# Nanobody side chains against a NIPSNAP family protein

This site on a NIPSNAP family protein from Pseudomonadota posed a mixed chemical problem. Hydrophobic side chains lay among arginines, glutamates and exposed backbone, so a binder had to cover greasy surface without leaving buried polar groups unpaired.

Target sequence: MILEERTYTLSTKFTLADYLEPYERIGLPVQRRILGNLVGGFTVEVGQLHSLVHLWGYDSFEERQRRRQELARAPEWVACLDIIRPMIATMENRLLVPTAYSPPLSPSGRA

Starting nanobody (VHH): QVQLVESGGGLVQPGRSLRLSCAASGYTFSTQIMAWYRQAPGKQRELVASIFNKRNIYYADSVKGRFTISRDNGKNTVYLQMNSLKPEDTAVYYCNVNDDGYWGQGTQVTVSS

Here is the predicted structure of the unmutated complex.
Amino acid sequence: MILEERTYTLSTKFTLADYLEPYERIGLPVQRRILGNLVGGFTVEVGQLHSLVHLWGYDSFEERQRRRQELARAPEWVACLDIIRPMIATMENRLLVPTAYSPPLSPSGRA
Amino acid sequence: QVQLVESGGGLVQPGRSLRLSCAASGYTFSTQIMAWYRQAPGKQRELVASIFNKRNIYYADSVKGRFTISRDNGKNTVYLQMNSLKPEDTAVYYCNVNDDGYWGQGTQVTVSS
């Protein structure tokens, strides 16, 4: 099991609402279906402002790559990226491995 | 803000080698998942290899054992070493960051007699 933390910071030209409206309407449904395990989604209240954090679970790095390749081909996702990509100023990514004491994470729905 | 520049493509005979490079800017490079995709005429773009670090590397089955992905974080560059090239490897090769729809212009690889 791995957890991918994706952190996007938006350009100051846009609000979090500018991003979230099209993302939730167009992108999130296809991402849930193809990636399979959204663990959490957050906005940053203090710290690096104008930022979103999404946590995605996968059984392995190889499964992540297969699922992300399928997502990259999905027309709904491509359409969503055309809208949201201009809003993104920076992106950061971390791959995390749960400790033994971590609360249970949902396994991939497509194990 | 993000720029990706691929290089190293060319025309080579089957069985030869090429090394592709992708210079990235606008990132904290060491925190990114880097990937090579390719697209042959009339086909969908396909993932060839991905790297986050030495322990998190992916290869498509069609290239395992022949291609090696690596990165040099000091130069903000990802590489694809392509050995034992086949005509089936003929495609435009694209660099990609975090699978977020940022693509370079690509570099053409042609494997032909």

All structures and outcomes here were predicted by computation, and none was tested experimentally. Numbering is sequential along each chain, without an antibody scheme. Swaps are always in the binder, and target residues are marked as such.

In the starting design, CDR1 met the target strand around M91 and N93, CDR2 covered target F61, Q65 and L95, and the aspartates of CDR3 paired with target R6, R64 and R68.

## 1. S50E and Y58D

The CDR2 swaps S50E and Y58D had a large negative predicted effect relative to the start. S50 had hydrogen-bonded to target Q65, while Y58 lay against target F61, E62 and Q65. The variant could not be placed reliably, but trading a ring for an acid near target E62 plausibly cost packing and added repulsion.

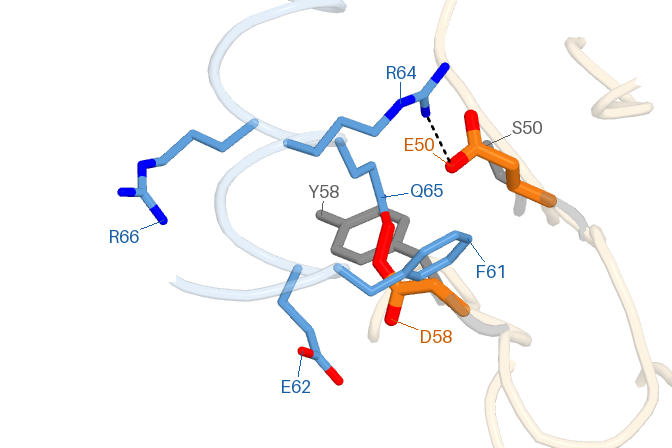
Y58D and S50E near target F61, E62 and Q65, with old side chains gray, new ones orange and target residues blue. Here and below, any dashes link polar atoms that lie close in one sampled model; the text goes by what most predictions agree on, which may be fewer bonds.

## 2. I33L and N56Y

With I33L in CDR1 and N56Y in CDR2, the modelled interaction got much stronger. I33 had touched target F61, R64 and L95, whereas leucine kept only F61. Y56 met target F61 and L95, as asparagine had, and its ring may have covered them more fully, although neither swap was tried alone. Binder D100 also exchanged a hydrogen bond to target Y8 for a backbone one to target R85. Both swaps were carried forward as the best design so far.

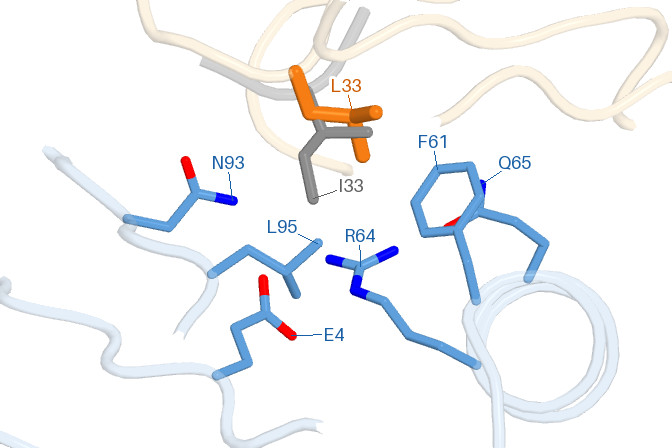
I33L among target F61, R64, N93 and L95.

## 3. Y56D and N98Y

Combining Y56D with N98Y in CDR3 was predicted to destabilize the complex greatly. Y56 had covered target F61 and L95, and N98 had hydrogen-bonded to target R6, M91 and N93. No dependable binding geometry emerged. A charge probably suited the hydrophobic patch poorly, and tyrosine may have crowded the polar network.

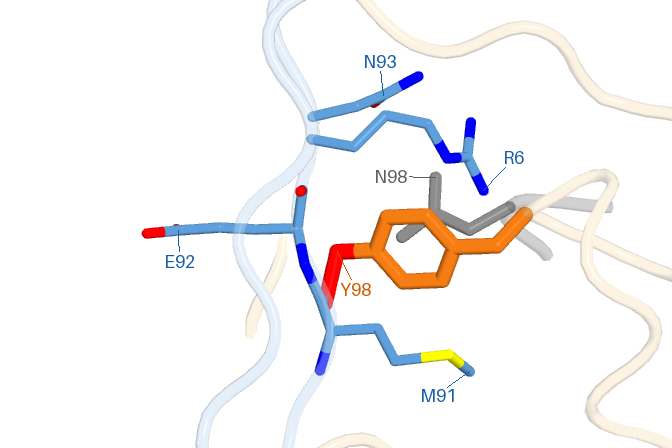
N98Y beside target R6, M91, E92 and N93.

## 4. S50Q and Y56I

The variant carrying S50Q and Y56I ranked far worse than the best design so far. Its placement was uncertain, leaving the new contacts unknown. Glutamine may have been too long to reproduce serine's hydrogen bond to target Q65, and branched isoleucine lacked a flat face for target F61 and L95.

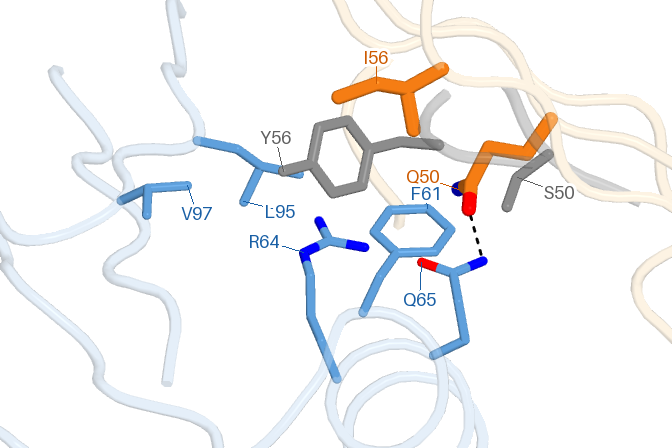
S50Q and Y56I with target F61, Q65 and L95.

## 5. F52N and D99G

F52N in CDR2 and D99G in CDR3 were together predicted to be very harmful. F52 had rested on target F61, N93 and L95, and D99 had formed salt bridges with target R6 and R64. The variant found no convincing position, perhaps because it gave up both packing and charge pairing.

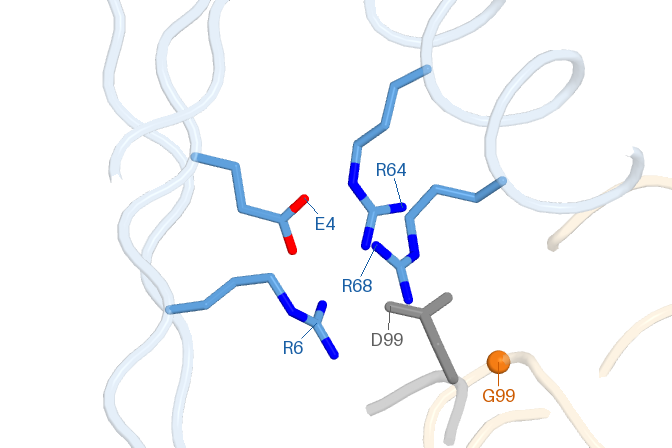
D99G near target E4, R6, R64 and R68.

## 6. T31D and Y56L

The modelled interaction got much weaker with T31D in CDR1 and Y56L. Residue 31 only grazed target N93 before and after. L56 held target F61 but lost L95, and binder G101 lost its backbone hydrogen bond to target R85. Incomplete cover of the hydrophobic patch was a possible cause, though the added charge could also have mattered.

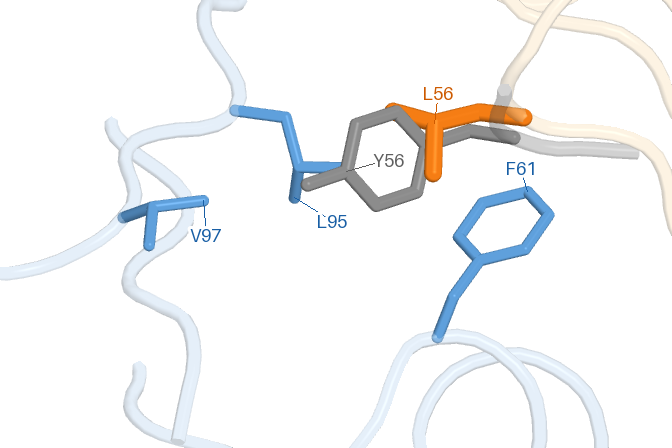
Y56L beside target F61, L95 and V97.

## 7. Y27F and Y56F

Removing hydroxyls through Y27F in CDR1 and Y56F had a negative predicted effect. Y27 had hydrogen-bonded to target E92, whereas F27 made no lasting contact. F56 still covered target F61 and L95. In CDR3, Y102 gained packing against target M91, but D100 and G101 lost their backbone hydrogen bonds to target R85. The polar losses may have outweighed the gain.

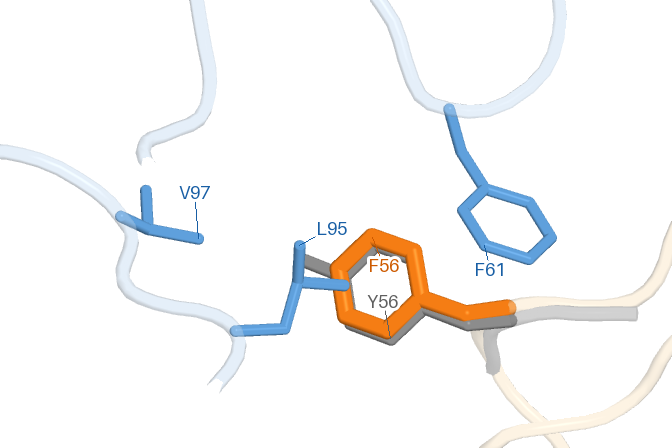
Y56F with target F61, L95 and V97.

## 8. S50D and I57Y

S50D and I57Y, both in CDR2, ranked far worse. Their own contacts did not explain this: D50 still hydrogen-bonded to target Q65, and residue 57 still only brushed target F61. Elsewhere, binder L33 came away from target F61 and binder D99 lost its salt bridge to target R6, suggesting a shifted fit.

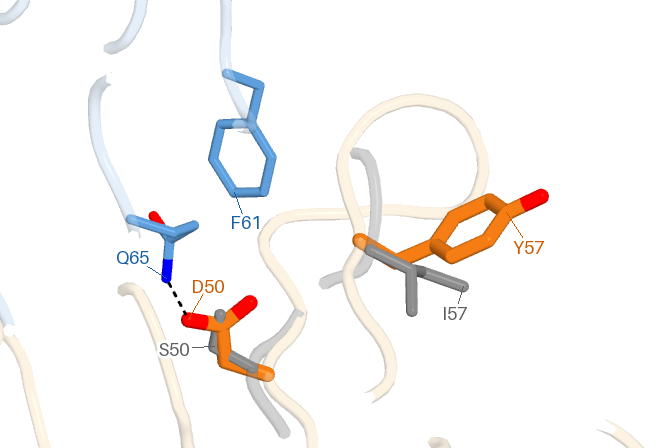
S50D and I57Y near target F61 and Q65.

## 9. Y56F and G101N

Pairing Y56F with G101N in CDR3 was predicted to destabilize the complex. F56 kept target F61 and L95 and added I2. N101 leaned on target L81 but lacked glycine's backbone hydrogen bond to target R85, while binder D100 moved its salt bridge from target R68 to R85. This rearrangement, or the missing hydroxyl at 56, may have been responsible.

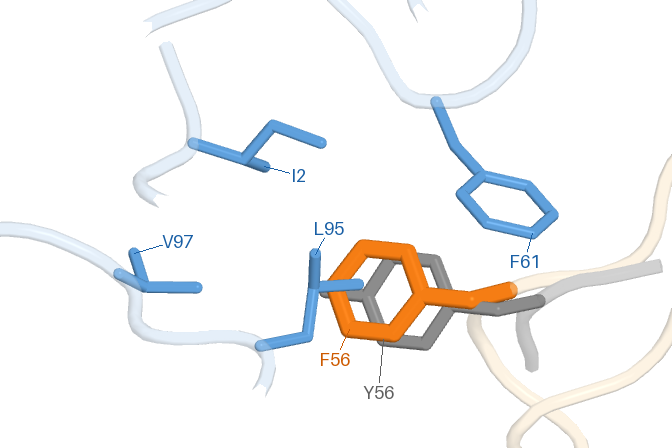
Y56F among target I2, F61, L95 and V97.

## 10. Y56D and G101K

The predicted effect of Y56D with G101K was strongly negative. Without a trustworthy modelled complex, only the old contacts offered clues. Aspartate removed the ring from target F61 and L95, and lysine brought a possibly repulsive charge to where glycine had bonded to target R85.

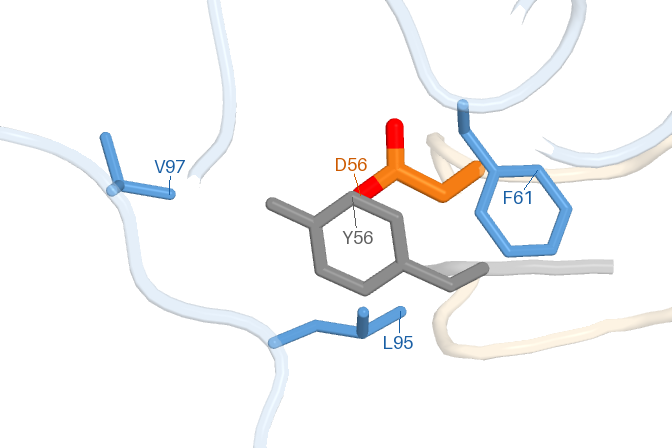
Y56D beside target F61, L95 and V97.

## 11. Y27V and L33V

The CDR1 swaps Y27V and L33V were predicted to be harmless, ranking about level with the best design so far. V27 lost the hydrogen bond to target E92, and V33 only skimmed target F61 and its neighbours. Binder T31 and Q32 gained hydrogen bonds to the backbone of target N93 and M91, respectively, which may have compensated. The swaps were not kept.

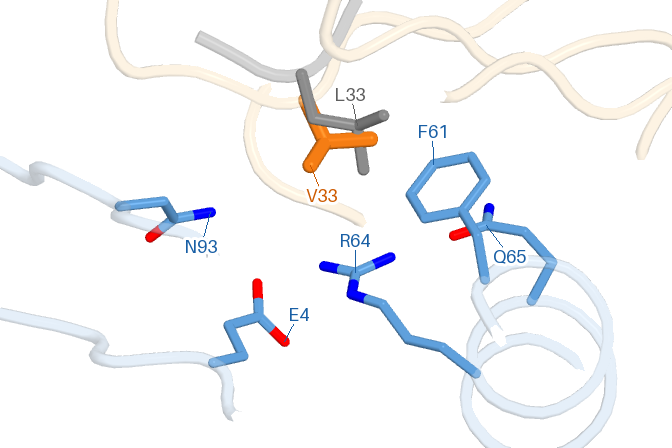
L33V among target E4, F61, R64, Q65 and N93.

## 12. Q32R and D100E

Q32R in CDR1 and D100E in CDR3 left the modelled interaction essentially unchanged. R32 replaced a hydrogen bond to the backbone of target N93 with a salt bridge to target E92. The longer E100 kept target R68, L81 and R85, lost W77, and reached R6, Y8 and M91. The cost of ordering and desolvating long charged side chains may have offset these gains. Neither swap was retained.

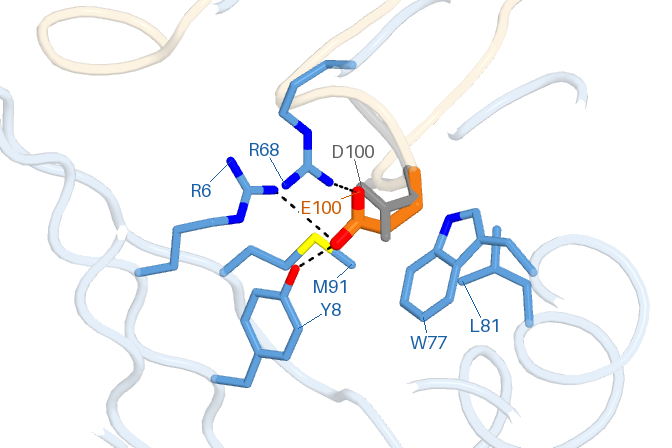
D100E with target R6, Y8, R68, W77, L81 and M91.

## 13. D99W and G101Y

Putting rings into CDR3 with D99W and G101Y was predicted to be highly harmful. W99 made only glancing contacts where aspartate had paired with target R6 and R64. Y101 lay against target L81, R85, I88 and M91 but gave up the backbone hydrogen bond to R85, and binder N98 lost its own to target R6. Extra packing apparently could not replace these polar interactions.

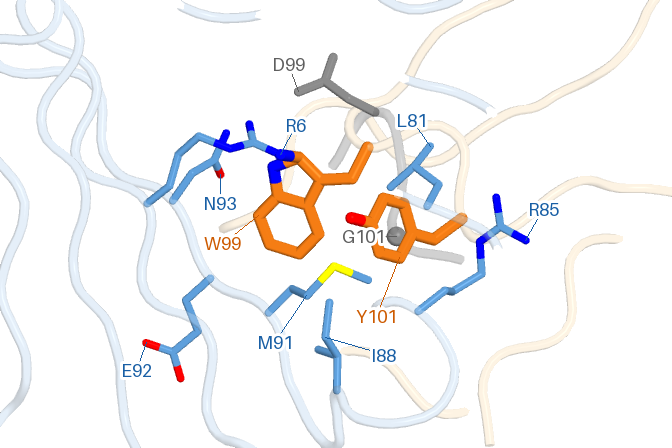
D99W and G101Y near target R6, L81, R85, I88 and M91.

## 14. Y56L and D99Y

With Y56L and D99Y, the design ranked far worse. No reliable arrangement was obtained. Neutral tyrosine could not reproduce the salt bridges to target R6 and R64, and leucine probably covered target F61 and L95 less well than the ring had.

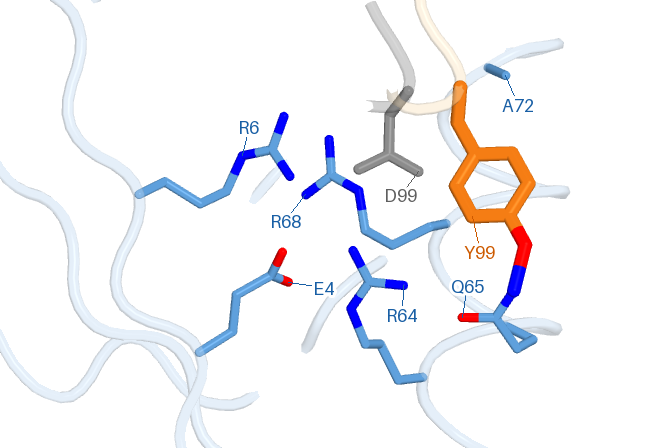
D99Y among target E4, R6, R64 and R68.

## 15. M34V and Y58W

M34V in CDR1 and Y58W in CDR2 were predicted to stabilize the complex. W58 kept tyrosine's packing against target F61, E62 and Q65, extended it to Q69, and hydrogen-bonded to E62. The larger indole, with its NH donor, plausibly suited this helical surface. Residue 34 had no persistent target contact in either form, though an indirect contribution remained possible. This variant became the best design so far.

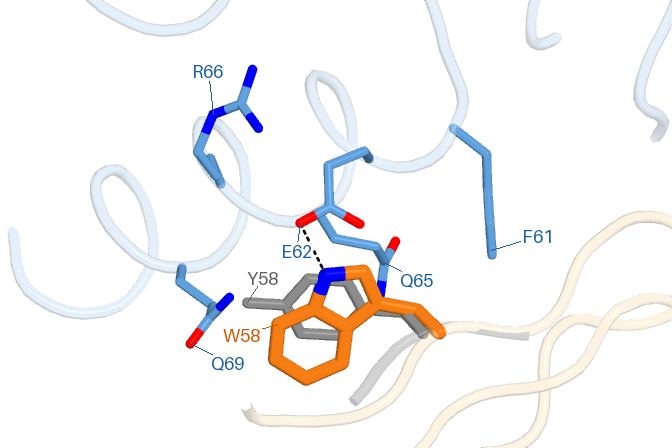
Y58W beside target F61, E62, Q65 and Q69.

## 16. Y56L and D99E

Adding Y56L and D99E to that design made the modelled interaction much weaker. E99 kept the salt bridges to target R6 and R64 and added R68, while staying near the like charge of target E4. However, L56 lost target L95, and binder N98 shifted from target N93 toward R6 and M91. Either loss may have outweighed the added charge pairing.

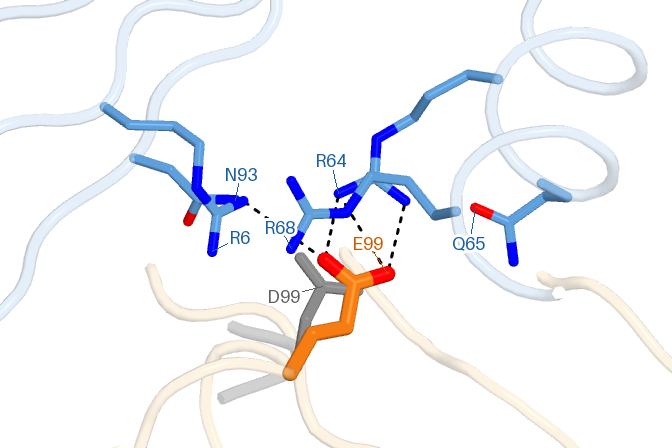
D99E near target R6, R64, R68 and N93.

## What the predictions favor

The best design overall was variant 15, which carried I33L, M34V, N56Y and Y58W and ranked far better than the start, with a confidently predicted interface.

Final sequence: QVQLVESGGGLVQPGRSLRLSCAASGYTFSTQLVAWYRQAPGKQRELVASIFNKRYIWYADSVKGRFTISRDNGKNTVYLQMNSLKPEDTAVYYCNVNDDGYWGQGTQVTVSS

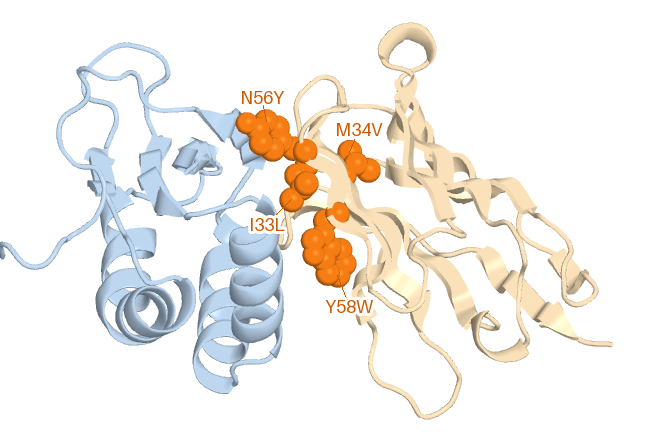
The final complex, with the target pale blue, the binder pale orange and side chains that differ from the start as orange spheres.

Because swaps always came in pairs, preferences at single positions are inferences. The predictions favor an aromatic CDR2, with F52 and Y56 over target F61 and L95, W58 along the target helix from F61 to Q69, and a small S50 bonding to target Q65. In CDR3, they favor N98 against target N93, aspartate at 99 for target R6 and R64, either acid at 100 for target R68, and glycine at 101 for the backbone bond to target R85. CDR1 appeared more tolerant at 27, 32 and 33.

The predictions argue against acids in CDR2, longer side chains at 50, rings at 98 or 99, and any side chain at 101. They also favor keeping tyrosine at 56: variants that replaced it with phenylalanine ranked worse, and those that removed the ring ranked far worse.